# Side-chain swaps in a minibinder against a thioredoxin domain

The target is a thioredoxin domain-containing protein from Nitrospirota.

Target sequence: MTAMGMARIPPGTSAASFDLPSLDGGRMGSKDFAGKVVLLNFWATWCGPCKDEMPSLGRLREQLDPNVFAVVTMTTDVQADGIRRFLAQLRVTLPVLFDEQQDVSRAFMVRGLPTTFLIAADGTVLARAVGPREWDSAAAVALMQQALGQK

Starting minibinder: DYDDYSEEEIEAVYELSFRAAQIIAKQPATPEAKREVRRLLRELSKYPLFKSMFSLLRQAEEFLRQ

Predicted complex (target, then binder):
Amino acid sequence: MTAMGMARIPPGTSAASFDLPSLDGGRMGSKDFAGKVVLLNFWATWCGPCKDEMPSLGRLREQLDPNVFAVVTMTTDVQADGIRRFLAQLRVTLPVLFDEQQDVSRAFMVRGLPTTFLIAADGTVLARAVGPREWDSAAAVALMQQALGQK
Amino acid sequence: DYDDYSEEEIEAVYELSFRAAQIIAKQPATPEAKREVRRLLRELSKYPLFKSMFSLLRQAEEFLRQ
Repeated sequence: MTAMGMARIPPGTSAASFDLPSLDGGRMGSKDFAGKVVLLNFWATWCGPCKDEMPSLGRLREQLDPNVFAVVTMTTDVQADGIRRFLAQLRVTLPVLFDEQQDVSRAFMVRGLPTTFLIAADGTVLARAVGPREWDSAAAVALMQQALGQK
Repeated sequence: DYDDYSEEEIEAVYELSFRAAQIIAKQPATPEAKREVRRLLRELSKYPLFKSMFSLLRQAEEFLRQ
């Protein structure tokens, strides 16, 4: 639905696949989130509104079952130590994937930050938001629970 | 709220901000690099949305002082 100001995506639109380096080392990709509802967030350290919303993304992630729901963030930044310091200052724990070449952001047609996609467990894109949101609001939690009720 | 800004403004601010951030990240702060960052900031200042990008402004100011 359009709660949270997210635009609905036509049914059957598949999320672009990805396989990217992770802040924690190694790589993570679409296969690691198969079968889960994913809230995929694109951000950058230079983006103030991105940083403003990030604590609520962290709180949302803590509220939902990690076996069925994930929050994943992607950034074109490459300064891992700066990103770790930033997240620590905000007391946020979130996966961060490096999209340095913008291949994934282009495949998702990201044209502004922050941009957030809600991806169903079957890999279809349900909704997109451009701009910051309060991701741990009752409306946001209800939207995630609605997505979890879909296959 | 981003809903108050046109897609054109959002895209313009995104593209200009990304270019500035790339220059700042690549160091060193050569006179040519500083000149380009100043130009990009001047263009960005035309957009109300840019006022919310204070993190970029701070990074640019530090870069220009080098």

Every structure and outcome here is computed, and none is measured in the lab.

## Q22R

Gln22, in the binder's first helix, has no steady contact with the target. Is Q22R harmful or helpful to the complex?

Very helpful, the prediction says, and this mutant becomes the template, the best design so far and the base for further swaps. Arg22 only grazes the target's Glu100, while the binder's Ile10 leaves the target's Val130. A positive charge near an acidic residue plausibly helps, though so light a contact hardly explains so large a gain.

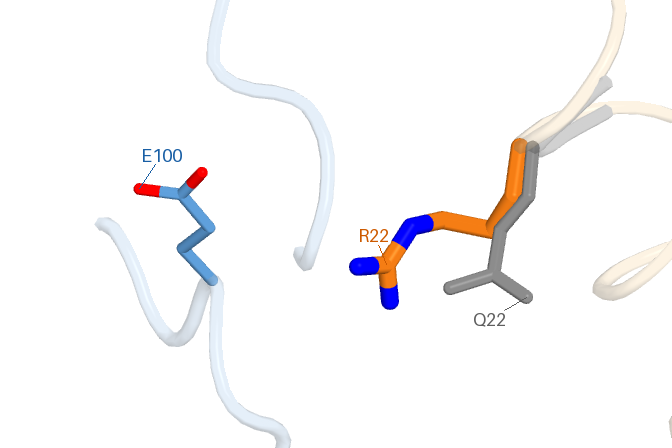
Q22R, with the old side chain in gray, the new one in orange and the target's Glu100 in blue. Here and below, any dashes link polar atoms that lie close in one sampled model; the text follows the consensus of the predictions, so the two can differ.

## F18L

One turn back along the helix, Phe18 rests against the target's Thr76 and Gln102. Does the F18L mutant lose affinity?

No, it gains predicted affinity and becomes the template. Leu18 keeps Gln102 and trades Thr76 for the target's Trp46, so a smaller hydrophobic side chain may fit better beside that ring. The binder's Arg58 also no longer sits near the like-charged Lys51 of the target.

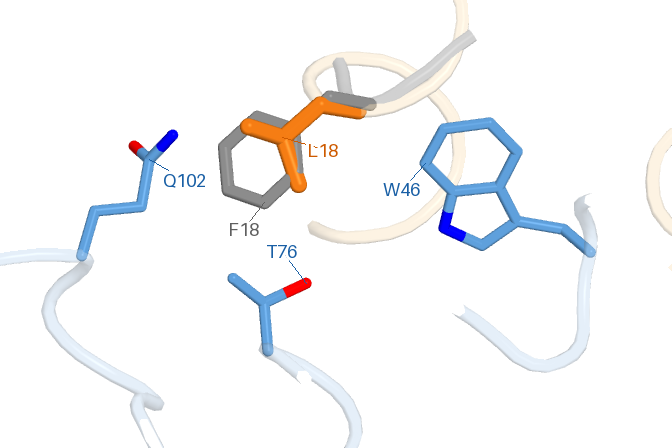
F18L beside the target's Trp46, Thr76 and Gln102.

## L56G

Leu56, in the binder's fourth helix, also leans on the target's Trp46. What's L56G likely to do to binding?

Likely nothing, so the template stays. Gly56 hardly reaches Trp46, and the binder's Lys26, Ser52 and Ser55 lose contacts too. New ones may compensate: the binder's Phe54 meets Trp46, and its Met53 touches the target's Leu113 and forms a backbone hydrogen bond with Gly48.

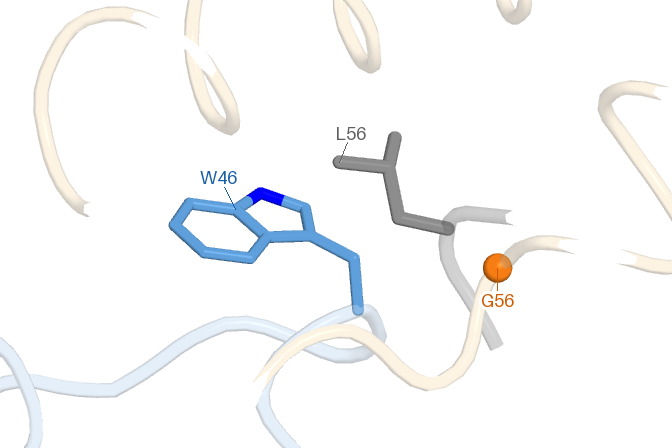
L56G next to the target's Trp46.

## L18Q

The binder's Leu18 lies against the target's Trp46 and Gln102. What does L18Q do to the interaction?

It loosens the modelled interaction, and leucine stays. Gln18 hydrogen-bonds to the target's Trp46 and Thr76 and still touches Gln102, while the binder's Tyr2 loses its packing against the target's Leu113. The new bonds probably fail to repay the cost of taking an amide out of water, which fits both leucine and phenylalanine being hydrophobic.

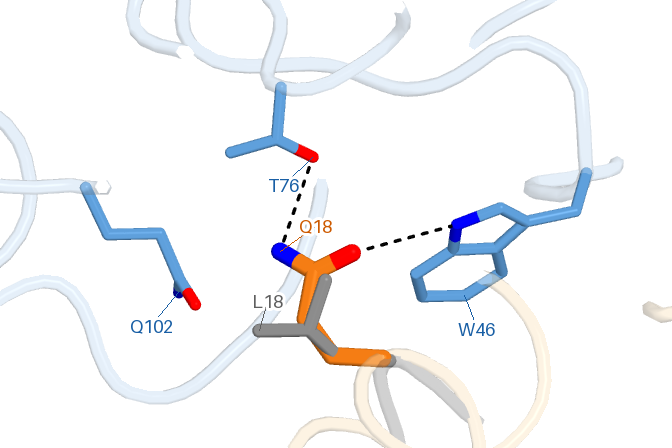
L18Q among the target's Trp46, Thr76 and Gln102.

## E11Q and M53T

The binder's Glu11, in the first helix, forms a salt bridge with the target's Arg111, and its loop residue Met53 covers the target's Trp46, Cys47 and Pro49. At a best estimate, does E11Q with M53T strengthen, weaken or preserve binding?

It weakens binding, by this estimate, and the pair is dropped. Gln11 still touches Arg111 but has no charge to pair with it, and the short Thr53 only brushes Trp46 and Gly48. The salt bridge from the binder's Lys26 to the target's Glu100 goes too. Lost charge pairing, thinner packing or both could be responsible.

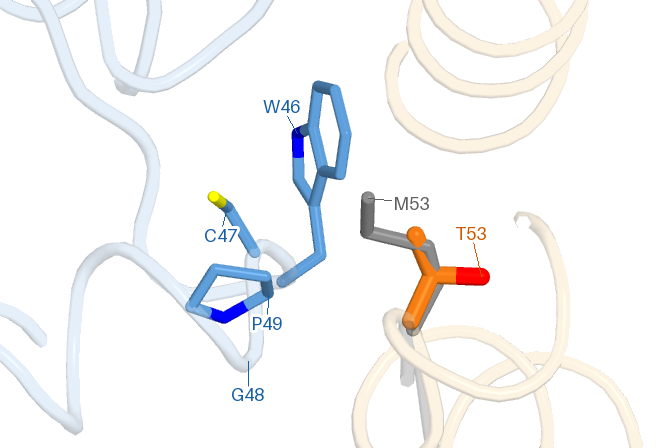
M53T by the target's Trp46, Cys47, Gly48 and Pro49.

## Y14Q

Tyr14, in the binder's first helix, hydrogen-bonds to the target's Gln102 and lies along its loop from Val110 to Leu113. Suppose Y14Q were introduced: what would happen to binding?

It would probably weaken sharply, so the template keeps tyrosine. The mutant cannot be placed on the target with confidence, leaving no new contacts to read. Glutamine can form hydrogen bonds, but presumably cannot replace a broad, flat ring against the loop.

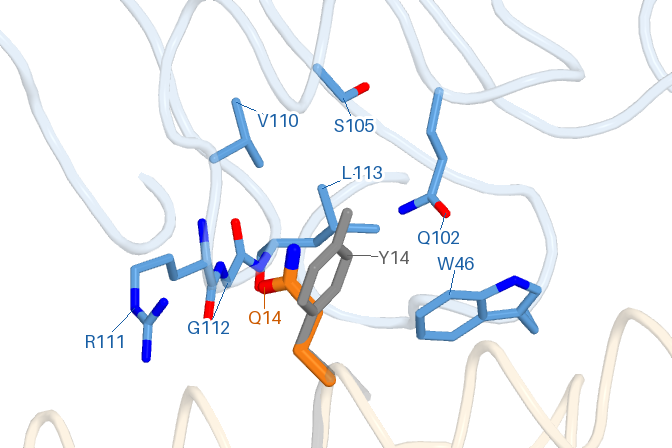
Y14Q laid onto the template's pose, with the target's Trp46, Gln102, Ser105 and Val110 to Leu113.

## Y14G and L18F

The binder's Tyr14 lines that same target loop, and Leu18, a turn away, touches the target's Trp46 and Gln102. Is combining Y14G with L18F harmful or helpful?

Very harmful, as modelled, and neither swap is kept. No reliable binding pose emerges. Glycine removes the ring and tends to destabilize helices, while phenylalanine undoes an earlier gain, so both may contribute.

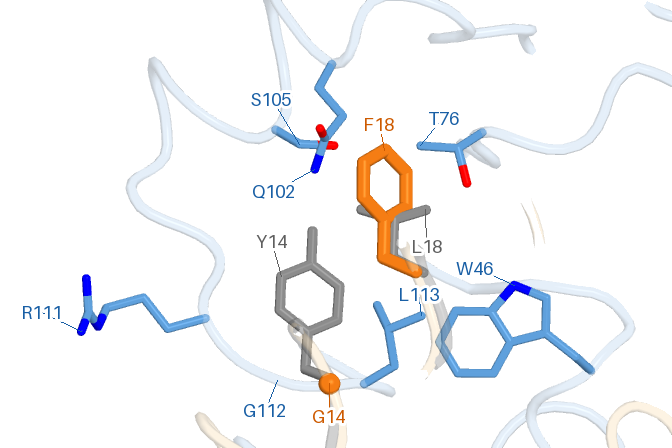
Y14G and L18F laid onto the template's pose, near target residues including Trp46, Thr76, Gln102 and Arg111.

## S52Y

Ser52, in the binder's third helix, sits against the target's Pro49. Does the S52Y mutant lose affinity?

Yes, a great deal of predicted affinity is lost, and serine stays. Tyr52 keeps the Pro49 contact and even adds a backbone hydrogen bond to the target's Gly48, so the contacts don't explain the drop. The bulky ring may simply be hard to accommodate.

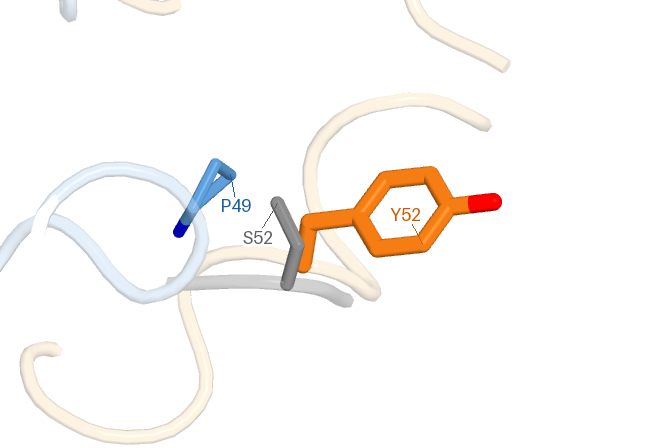
S52Y beside the target's Pro49.

## A21L

Ala21, in the binder's first helix, touches the target's Trp46. What's A21L likely to do to binding?

Likely diminish it severely, so the swap is left behind. The prediction finds no convincing arrangement for the complex. Alanine's methyl group probably lets the helix sit close to Trp46, where leucine would crowd it.

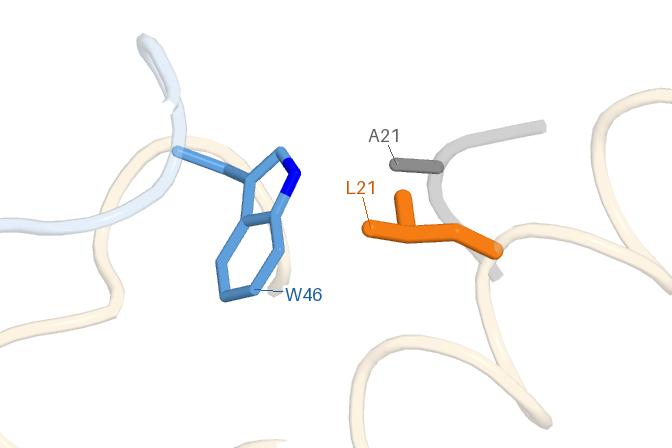
A21L next to the target's Trp46.

## K26E

Farther along that helix, Lys26 forms a salt bridge with the target's Glu100. What does K26E do to the interaction?

It loosens the predicted interaction, and the template keeps lysine. Glu26 puts a negative charge close to Glu100, so the likely cause is an attraction turned into a repulsion.

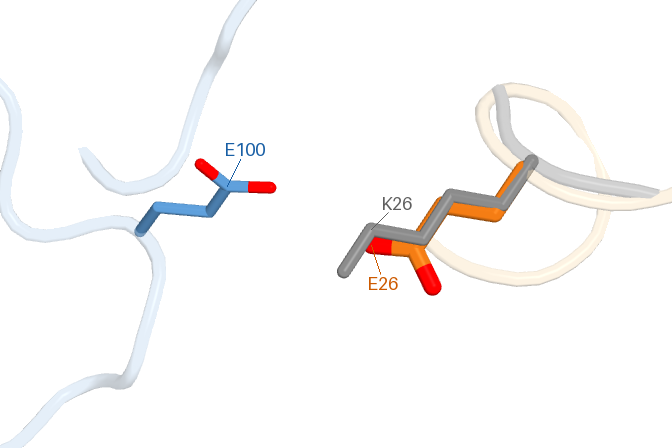
K26E and the target's Glu100.

## Y2G, Y14W and A21M

Tyr2, in the binder's opening loop, hydrogen-bonds to the backbone of the target's Leu113 and nestles among Pro49, Leu113, Pro114 and Val130 to Pro132. The binder's Tyr14 meets the target's Gln102 and Val110 to Leu113, and its Ala21 meets Trp46. Would Y2G, Y14W and A21M together strengthen, weaken or preserve binding?

They weaken it greatly, by this estimate, and none carries forward. With no trustworthy pose, the blame is hard to assign. Glycine strips away a well-surrounded ring, while tryptophan and methionine add bulk where there may be no room.

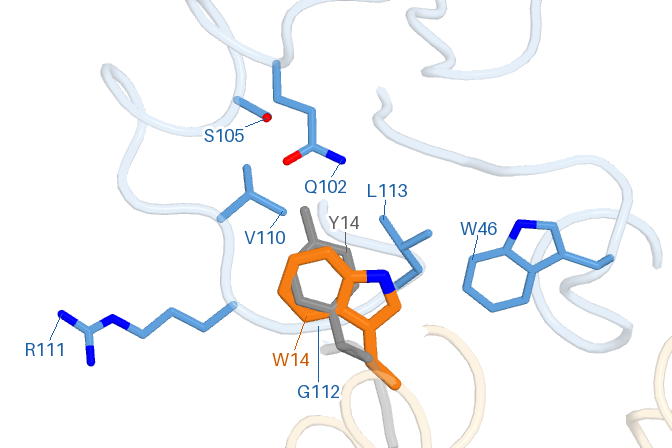
Y14W with the target's Trp46, Gln102, Ser105 and Val110 to Leu113.

## A25Q, M53Y and S55D

Ala25, in the binder's first helix, makes no lasting target contact. The binder's Met53 covers the target's Trp46, Cys47 and Pro49, and its Ser55, in the fourth helix, touches Trp46. Suppose A25Q, M53Y and S55D were introduced: what would happen to binding?

It would likely improve, and this mutant becomes the template. Gln25 hydrogen-bonds to the target's Asp77 and makes a backbone hydrogen bond with Gln79. Tyr53 keeps methionine's contacts and adds a hydrogen bond to the target's Leu113 backbone. Asp55 still touches Trp46 and forms a salt bridge with the target's Lys51, while the binder's Lys26 now also packs against Glu100.

Each swap adds a polar partner without giving up packing, which may explain the gain, though none can be credited alone.

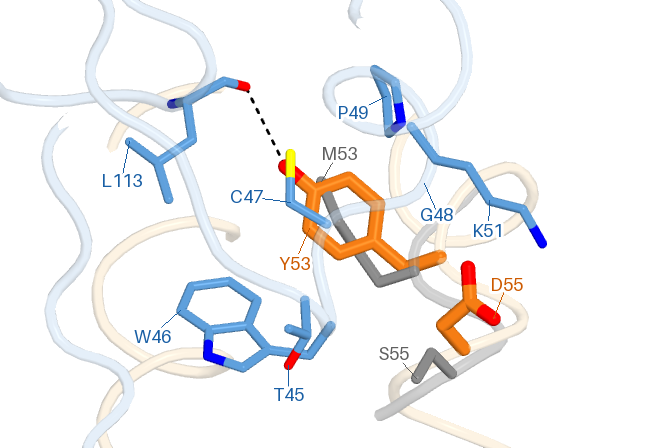
M53Y and S55D with the target's Thr45 to Pro49, Lys51 and Leu113.

## F54P and L56G

In the binder's fourth helix, Phe54 has no steady target contact, while Leu56 rests on the target's Trp46 and shares a backbone hydrogen bond with it. Is F54P with L56G harmful or helpful?

Helpful, by prediction, and both swaps join the template. Pro54 makes no steady contact either, and Gly56 only skims Trp46. The binder's Gln25 gains a hydrogen bond to the target's Val78 backbone, but its Tyr53 loses the bond to Leu113 and its Tyr2 loses packing against Leu113 and Pro114.

These contacts don't account for the gain. Since L56G alone is neutral on an earlier template, proline, or the two swaps together, may favorably shape the start of this helix.

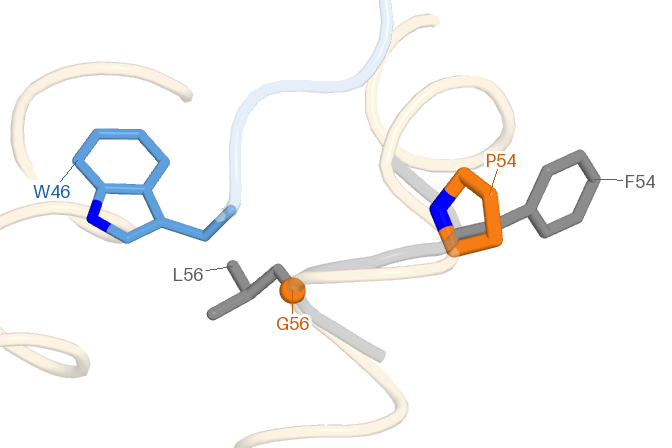
F54P and L56G with the target's Trp46.

## A21L and I24W

The binder's Ala21 touches the target's Trp46, while Ile24, a turn along, has no steady target contact. Does the mutant with A21L and I24W lose affinity?

Yes, predicted affinity falls steeply, and the template stands. Both new side chains reach Trp46, and the binder's Gln25 and Ser52 gain contacts with the target's Val78 and Gly48. However, the binder's Tyr14, Arg22 and Gln25 lose their hydrogen bonds to the target's Gln102, Glu100 backbone and Asp77, respectively. The extra bulk may nudge the first helix out of position, consistent with the result for A21L alone.

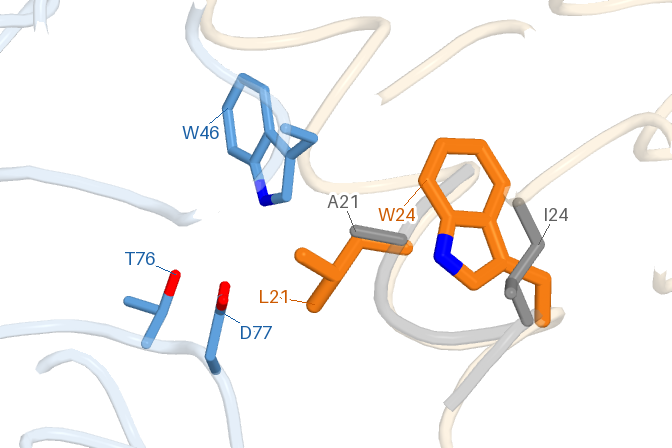
A21L and I24W near the target's Trp46, Thr76 and Asp77.

## Q25N and D55W

The binder's Gln25 hydrogen-bonds to the target's Asp77 and Val78 backbone, and its Asp55 pairs with the target's Lys51. Are Q25N and D55W expected to strengthen, weaken or preserve binding?

They weaken it substantially, by this estimate, and both are discarded. Asn25 makes only glancing contact with the target's Gln79, and Trp55 lies against Lys51 with no salt bridge. The binder's Arg22 also loses its hydrogen bond to the target's Glu100 backbone. Shorter reach at one site and lost charge at the other could each play a part.

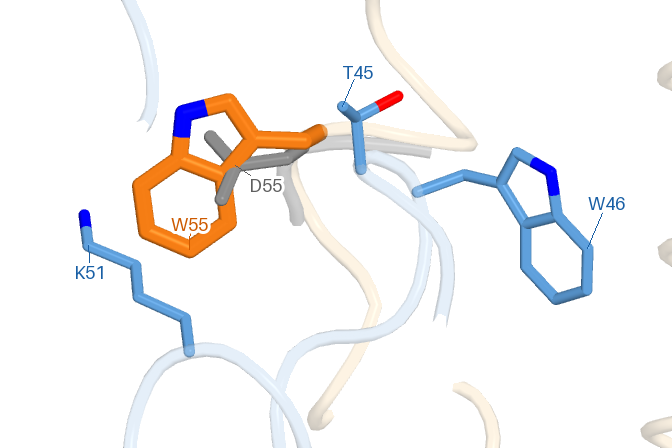
D55W by the target's Thr45, Trp46 and Lys51.

## E11Q

In this template, the binder's Glu11 rests against the target's Arg111 without a salt bridge. Suppose E11Q were introduced alone: what would happen to binding?

Probably little change at all, and the template is retained. Gln11 touches Arg111 as glutamate does, so the charge seems dispensable here. That points toward M53T as the trouble in the earlier pair, though only tentatively, because Glu11 does form a salt bridge in that earlier template.

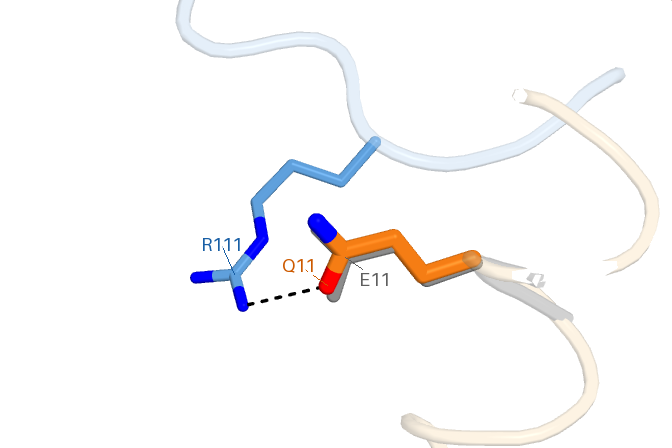
E11Q beside the target's Arg111.

## The design with F18L, Q22R, A25Q, M53Y, F54P, S55D and L56G

The best design of the series carries these seven swaps. It is predicted to bind far better than the starting minibinder, and its interface is modelled with confidence.

Final sequence: DYDDYSEEEIEAVYELSLRAARIIQKQPATPEAKREVRRLLRELSKYPLFKSYPDGLRQAEEFLRQ

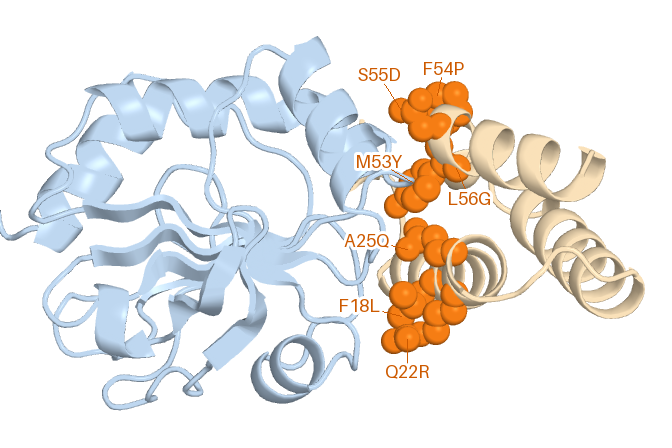
The whole final complex, with the target in pale blue, the binder in pale orange and the side chains that differ from the start as orange spheres.

## What this target wants from a binder

The predictions favor a close fit around the target's Trp46, supplied by the binder's Ser17, Leu18, Ala21 and Tyr53. Position 18 does best with leucine, ahead of both the larger phenylalanine and the polar glutamine, and position 21 does best kept small. Position 53 seems to suit a side chain long enough to cover the target's Trp46, Cys47 and Pro49, such as methionine or tyrosine.

They also favor keeping the binder's Tyr14, which combines ring packing along the target's Val110 to Leu113 with a hydrogen bond to Gln102. The binder's Tyr2 looks similarly useful against the target's Pro49 and Val130 to Pro132, though it is never changed alone.

Around this core, the favored designs match the target's polar groups. They place positive side chains at binder positions 22 and 26, near the target's Glu100. On the evidence of combined swaps, they also prefer glutamine at 25, reaching the target's Asp77 and Val78, and aspartate at 55, facing its Lys51. Binder position 11 tolerates glutamine in the final design, and position 56 tolerates glycine, which comes out ahead when paired with proline at 54.

The predictions argue against bulk at binder positions 21 and 52, a negative charge at 26, and removing the ring at 14. They also caution against trusting added contacts alone, since several mutants gain hydrogen bonds or packing and are still predicted to bind less well.